Client: A methionine sits on a strand at this site, right against the binder. The target is a cupin from Actinomycetes, possibly one domain of it.

Target sequence: MAKLSKDDETARVERMTGYEGRYREADGYTIAFEKFEEGGDFTPFYQGLPDDLCQSHHWGYVVRGRLIMHTPAGDEIVEAGEAYYTAPGHTDELDPGTELVEFSPTDELARTLAVVAQNLASDAS

Starting 65-residue minibinder: QRKLSPRELKFNVYVGFGRQAMILSFLVENPGFSDKELDDYIASDDFSKAVATAKIAIQEHLDRQ

Predicted structure:
């Protein structure tokens, strides 16, 4: 059994003023609690993935704020208090003040985040 | 203490997201690394340089908005 809380100091935490991301891996899945004081459209960071979209499966719950998933079929909005599932082929946008927990297969999430990391590291050509 | 502007907060959100991306990518590429080995990577010059590059890219992105 594994668990994570939004305040768990034993987990891997990235913290900056305005952002807190708390991750724990278990049995091939990543559990992520994240807080975003400001939001934004993260779509530009997915350039280079298949169709420029995240191909990970996600299951989650919006604790506060709003999550907007951009998909080829249109936008899907997740309000605070809603649990969600997101199929491969999306990008994301967050309202200010959003807090959520999200579960993703670690290998799928890592494929997305490796491209994000490459985009950030290579843009300084 | 001075409160950060919305732009400074958004910059920090993107930097935090970028750091998470680099950390998870490293973890998957190095299965079996201990928490200490991961902490050593995060403290490394290579990681610091990657974060510095990402900050430039994020700054340019925000400037286009």
């Amino acid at each position: 059994m594994a668990k994570l809380s939004k305040d768990d100091e034993t987990a891997r935490v990235e913290r900056m003023t305005g952002y807190e991301g708390r991750y724990r891996e278990a049995d091939g899945y990543t559990i992520a609690f994240e807080k975003f004081e400001e939001g934004g459209d993260f779509t530009p960071f997915y350039q280079g993935l298949p169709d420029d979209l995240c191909q990970s499966h996600h299951w989650g719950y919006v604790v506060r704020g709003r999550l907007i998933m951009h998909t080829p079929a249109g936008d899907e909005i997740v309000e605070a208090g809603e649990a969600y599932y997101t199929a491969p082929g999306h990008t994301d946008e967050l309202d200010p003040g959003t807090e959520l927990v999200e579960f993703s297969p670690t290998d799928e999430l890592a494929r997305t985040l490796a491209v994000v990391a490459q985009n950030l590291a290579s843009d300084a050509s | 203490q001075r409160k950060l502007s919305p732009r400074e907060l958004k910059f920090n959100v993107y930097v935090g997201f970028g750091r998470q991306a680099m950390i998870l990518s490293f973890l998957v590429e190095n299965p079996g690394f201990s928490d200490k080995e991961l902490d050593d990577y995060i403290a490394s010059d290579d990681f610091s340089k990657a974060v510095a590059t990402a900050k430039i890219a994020i700054q340019e992105h925000l400037d286009r908005q």

Consultant: That is the target's Met16, which meets the binder's first helix. All structures and binding changes here come from computational modelling, not measurement.

Client: Predict the consequence of the binder mutations p.Leu9Asn + p.Ala54Tyr for target engagement.

Consultant: Probably weaker engagement. Binder Leu9 originally touches target Thr17, Glu37 and Glu38, while Ala54, in the binder's third helix, meets target Leu120. The mutant has no reliable placement, and neither mutation can be blamed alone.

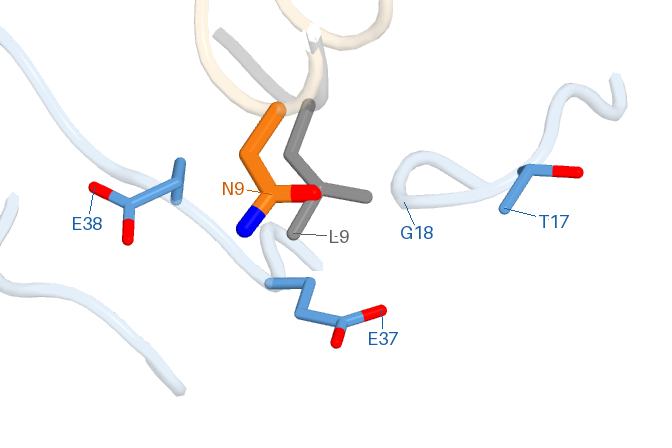
p.Leu9Asn overlaid on the earlier pose, old side chain gray and new orange, with target Thr17, Glu37 and Glu38 blue. Dashes in these pictures mark polar contacts in a single prediction; the description keeps to bonds found in a majority of the models.

Client: Does p.Val15Gly + p.Gln20Ile enhance binding?

Consultant: No, predicted binding falls sharply. Binder Val15 covers target Met16, and binder Gln20 hydrogen-bonds to target Gly21's backbone. Glycine removes that cover and isoleucine's side chain cannot hydrogen-bond, but the uncertain structure leaves the cause open.

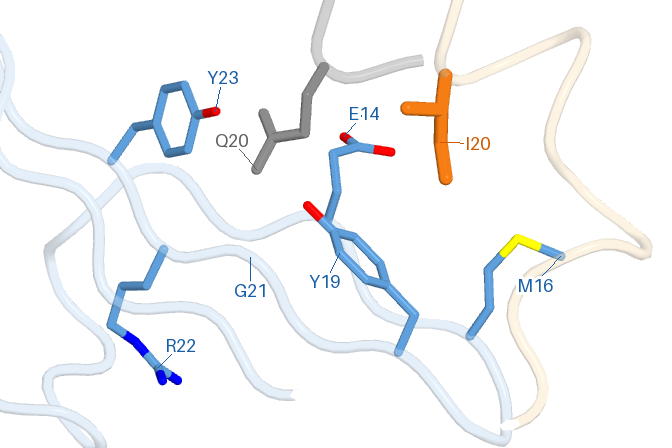
p.Gln20Ile overlaid on the earlier pose, near target Glu14, Tyr19, Gly21 and Tyr23.

Client: Is p.Asn12Tyr + p.Arg19Asn likely to gain or lose affinity?

Consultant: Likely to lose a great deal. Binder Asn12 hydrogen-bonds to target Thr17's backbone, and binder Arg19 forms a salt bridge with target Glu14. Losing either could matter; no dependable arrangement emerges.

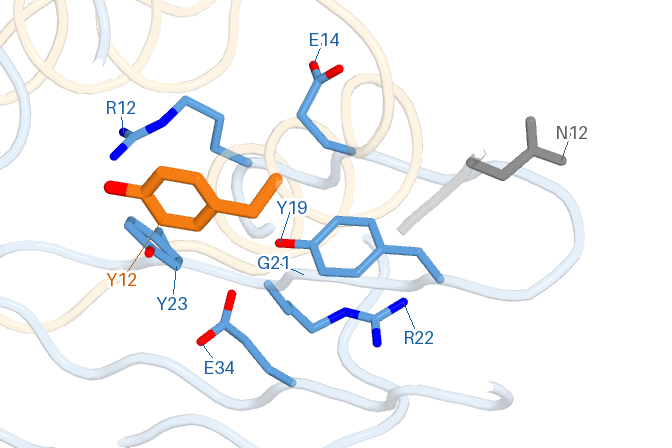
p.Asn12Tyr overlaid on the earlier pose, with target Glu14, Tyr19 and Tyr23.

Client: Estimate whether p.Met22His improves, impairs or maintains binding.

Consultant: Likely impairs. Binder Met22 only grazes target Ala117 and Leu120. Polar histidine may suit that greasy patch poorly, though its placement is unresolved.

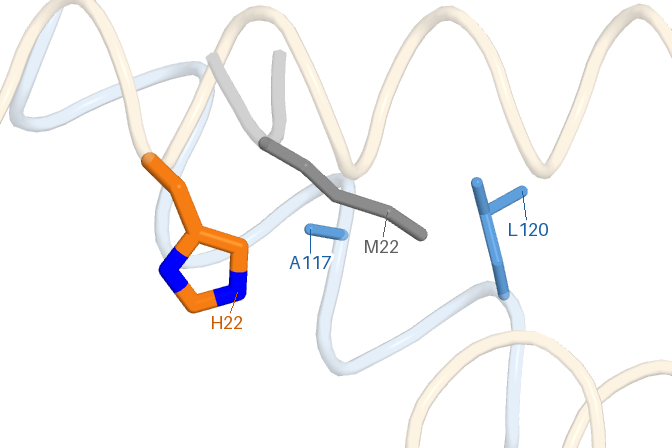
p.Met22His beside target Ala117 and Leu120.

Client: Tell me plainly whether p.Ser25Leu + p.Leu27Met helps or harms.

Consultant: Harms, by prediction. Binder Ser25 rests on target Ala114, and binder Leu27 brushes target Arg12 and Glu25. Without a trustworthy mutant structure, contacts cannot explain the loss.

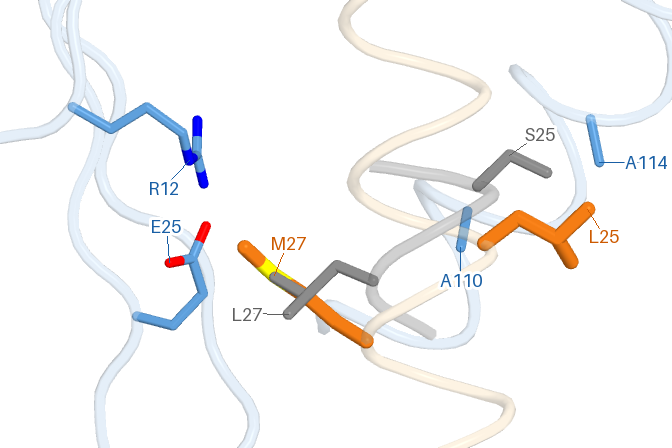
p.Ser25Leu + p.Leu27Met with target Arg12, Glu25, Ala110 and Ala114.

Client: What does p.Leu9Tyr do to engagement?

Consultant: Probably weakens it greatly. Tyrosine's ring may be too bulky for the target loops that binder Leu9 lies against, but the mutant cannot be positioned reliably.

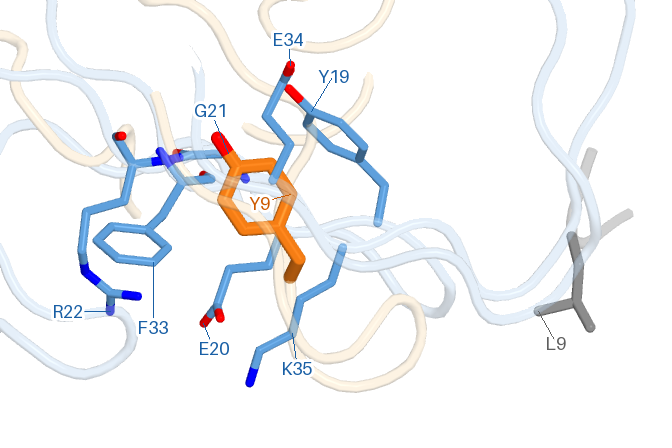
p.Leu9Tyr overlaid on the earlier pose, with target Tyr19, Phe33 and Glu34.

Client: Does p.Leu24Phe enhance binding?

Consultant: No, modelled binding drops steeply. Binder Leu24 presses against Leu109, Ala110 and Leu113 on a target helix. A rigid ring may crowd them, although the resulting geometry is unclear.

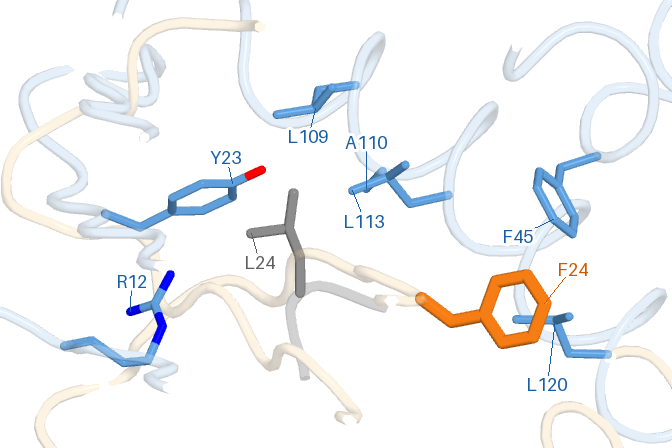
p.Leu24Phe overlaid on the earlier pose, with target Leu109, Ala110 and Leu113.

Client: Assess the affinity of p.Gly16Leu.

Consultant: Likely a gain, making this the current lead. Binder Gly16 hardly reaches target Met16 and Tyr19, whereas leucine lies against target Glu14 and Tyr19, perhaps filling a gap. The binder shifts: its Lys10 and Val13 gain target Phe45, while its Leu9 leaves the loops.

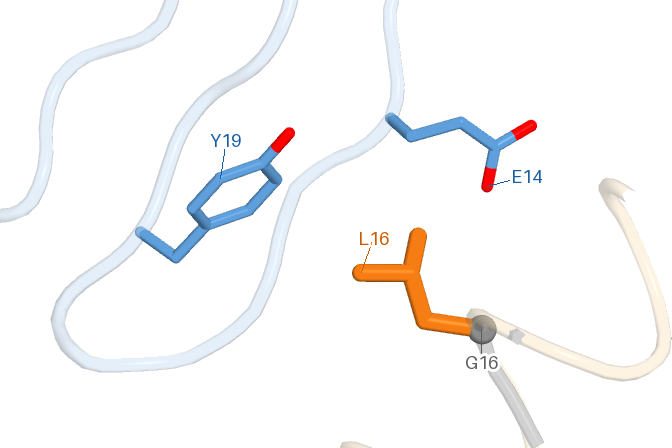
p.Gly16Leu near target Glu14 and Tyr19, with the old binder overlaid on the new pose.

Client: On that background, does p.Gln20Phe improve, impair or maintain binding?

Consultant: Likely impairs it severely. Binder Gln20 now leans on target Tyr23, and phenylalanine yields no credible fit. The position may prefer something slimmer and polar.

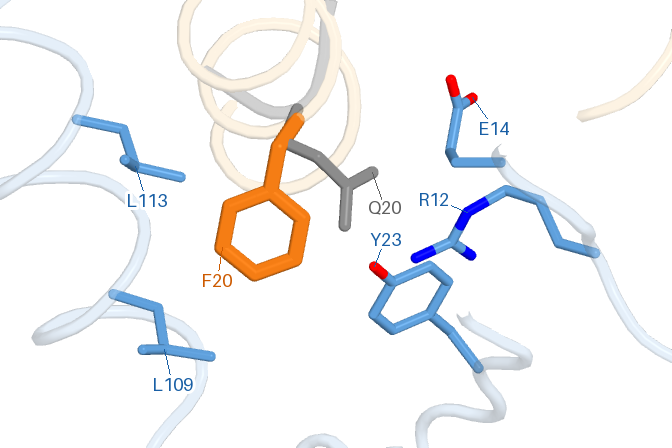
p.Gln20Phe overlaid on the earlier pose, near target Glu14, Tyr23 and Leu113.

Client: Does p.Tyr14Trp help or harm?

Consultant: It is expected to harm. Binder Tyr14 contacts target Phe45, Val116 and Leu120. Tryptophan loses Val116, suggesting that the larger ring fits this hydrophobic surface less well.

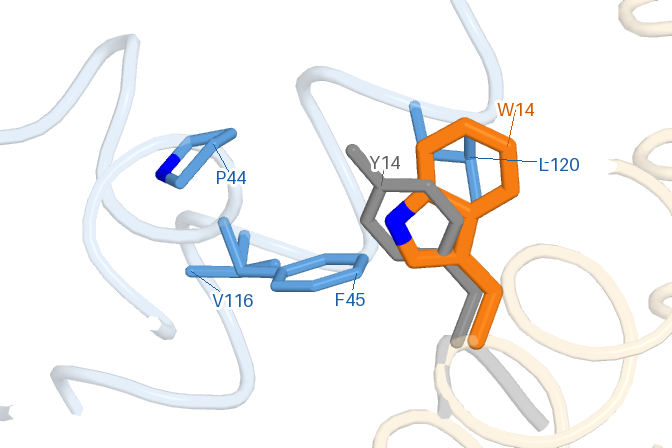
p.Tyr14Trp among target Phe45, Val116 and Leu120.

Client: Predict engagement for p.Leu16Tyr.

Consultant: Probably much weaker. Tyrosine trades leucine's contact with target Glu14 for Met16 and hydrogen-bonds to target Tyr19 and Tyr23. Those contacts don't explain the drop; accommodating a large ring may cost more than the bonds repay.

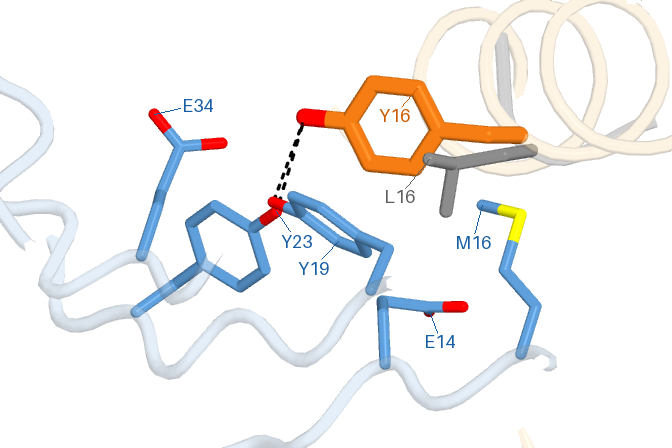
p.Leu16Tyr among target Glu14, Met16, Tyr19 and Tyr23.

Client: Does p.Leu27Asn enhance binding?

Consultant: No, predicted binding is essentially unaltered. Either side chain touches target Glu25, and contact changes elsewhere bring no evident net benefit. The current lead keeps Leu27.

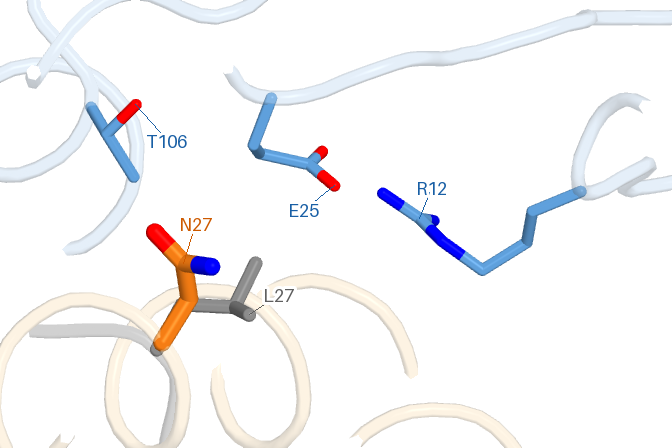
p.Leu27Asn near target Arg12, Glu25 and Thr106.

Client: Would p.Leu16Gly + p.Leu24Gly gain or lose affinity?

Consultant: Likely gain a great deal, and it becomes the current lead. Binder Leu24 bears on target Thr106, Leu109 and Ala110, while glycine just skims Ala110, Leu113 and Ala114. Binder position 16 gives up its packing, and the binder shifts, returning its Leu9 to the loops.

Because position 16 simply reverts, p.Leu24Gly alone separates this mutant from the start. Removing that side chain may let the helices settle together.

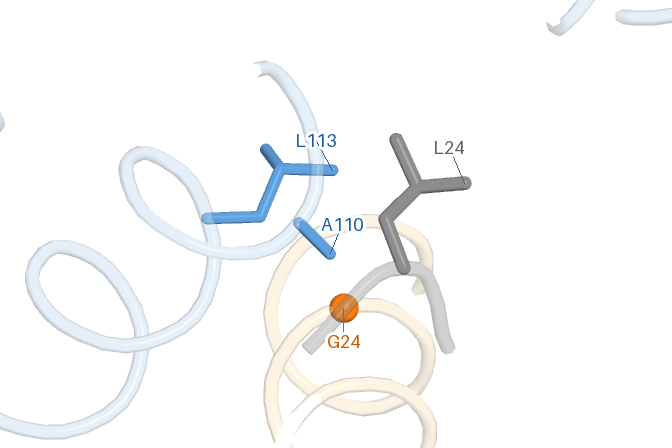
p.Leu24Gly near target Ala110 and Leu113, with the old binder overlaid on the new pose.

Client: Estimate the effect of p.Glu60Lys.

Consultant: Likely improves binding, and it joins the current lead. Glu60, in the binder's third helix, scarcely meets target Asp123 and Ala124. Lysine hydrogen-bonds to their backbones and that of target Ser125. A positive charge plausibly suits this acidic end of the chain.

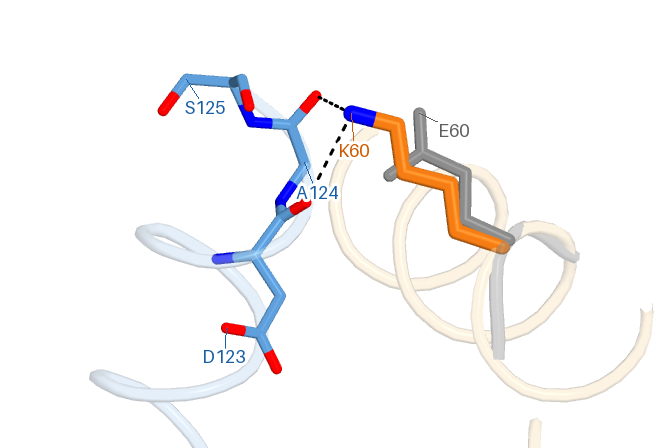
p.Glu60Lys beside target Asp123, Ala124 and Ser125.

Client: Plainly, does p.Gly24Lys help or harm?

Consultant: Harms badly, in the prediction. Where glycine makes little contact, lysine forms a salt bridge with target Glu25, hydrogen-bonds to Thr30 and touches Ala110 and Leu113. However, binder Met22 loses target Ala117 and Leu120, so the bulk may prop the helices apart.

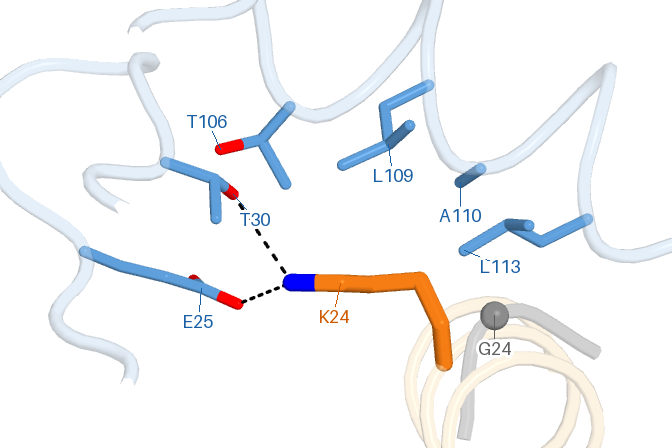
p.Gly24Lys among target Glu25, Thr30, Ala110 and Leu113.

Client: How does p.Leu9Ile affect engagement?

Consultant: Probably no real change. Isoleucine keeps target Glu37 and Glu38 and swaps Thr17 for Gly18, apparently an even trade. The current lead retains Leu9.

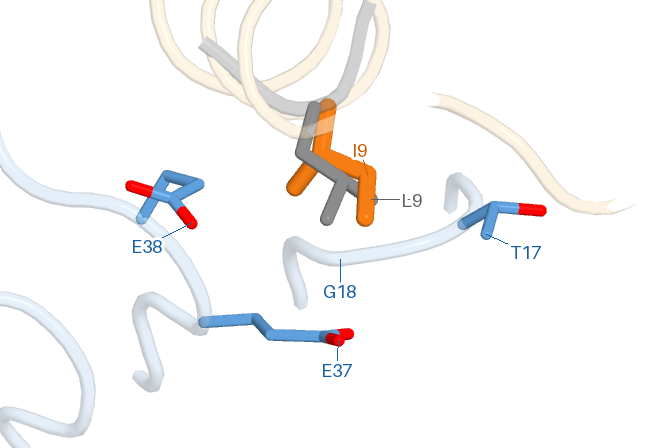
p.Leu9Ile beside target Thr17, Gly18, Glu37 and Glu38.

Client: Does p.Met22Val + p.Ser25Leu enhance binding?

Consultant: No, computed binding stays about level, so neither is kept. Valine gives up most of methionine's contact with target Ala117 and Leu120, while leucine reaches beyond target Ala114 to Ala117 and Gln118. The effects may cancel.

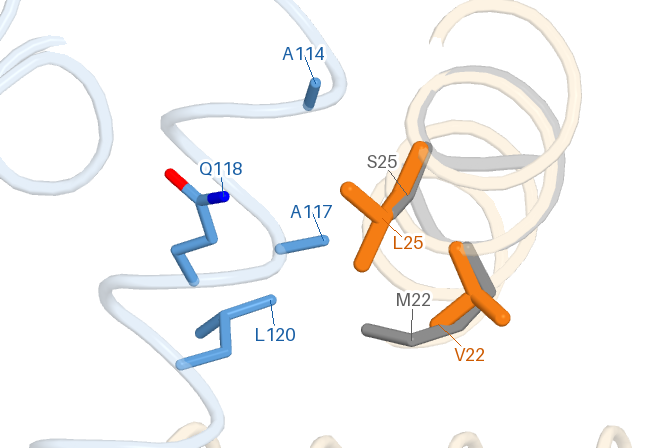
p.Met22Val + p.Ser25Leu along target Ala114, Ala117, Gln118 and Leu120.

Client: Assess p.Leu9Asn by itself.

Consultant: Likely to lose affinity. Asparagine keeps target Glu38 but loses Thr17 and Glu37, suggesting that a small polar group covers these loops less well than leucine.

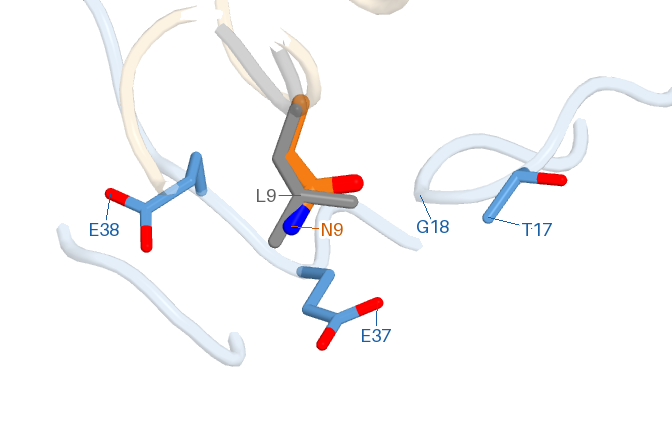
p.Leu9Asn beside target Thr17, Glu37 and Glu38.

Client: Which design ranks highest overall?

Consultant: The one carrying p.Leu24Gly + p.Glu60Lys. It is predicted to bind far better than the start, with a confidently modelled interface.

Its sequence: QRKLSPRELKFNVYVGFGRQAMIGSFLVENPGFSDKELDDYIASDDFSKAVATAKIAIQKHLDRQ

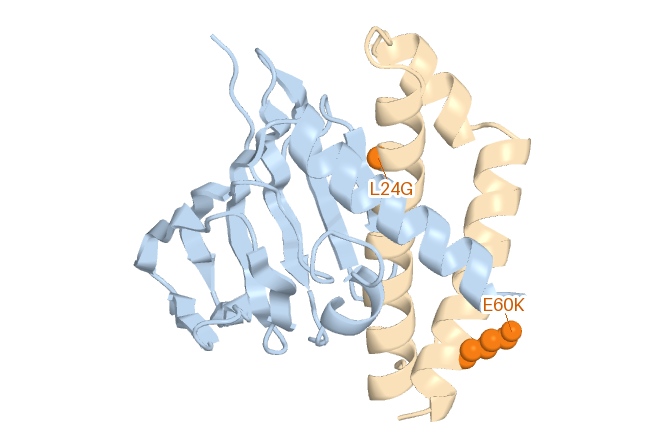
The whole complex, target pale blue and binder pale orange, with orange spheres marking p.Leu24Gly + p.Glu60Lys.

Client: What does this target want from a binder?

Consultant: The predictions favor a first helix with aromatic Tyr14 and Phe17 against target Phe42 and Phe45, Val15 on target Met16, and leucine or isoleucine at position 9 against the loops. Polar contacts accompany these: binder Asn12 with target Thr17's backbone, and binder Arg19 with target Glu14. Binder Gln20 rests on target Tyr23.

Facing the target's last helix, they favor glycine at binder position 24, hydrophobic contact from position 22 or 25, and lysine at 60 to reach the backbone at the chain's end.

They disfavor bulk at binder position 24, tyrosine or asparagine at 9, tryptophan at 14, tyrosine at 16, phenylalanine at 20 and histidine at 22. Leucine at 16 is predicted to help alongside Leu24 but is untested with Gly24. Added hydrogen bonds or salt bridges seem unable to rescue a side chain too large for its place.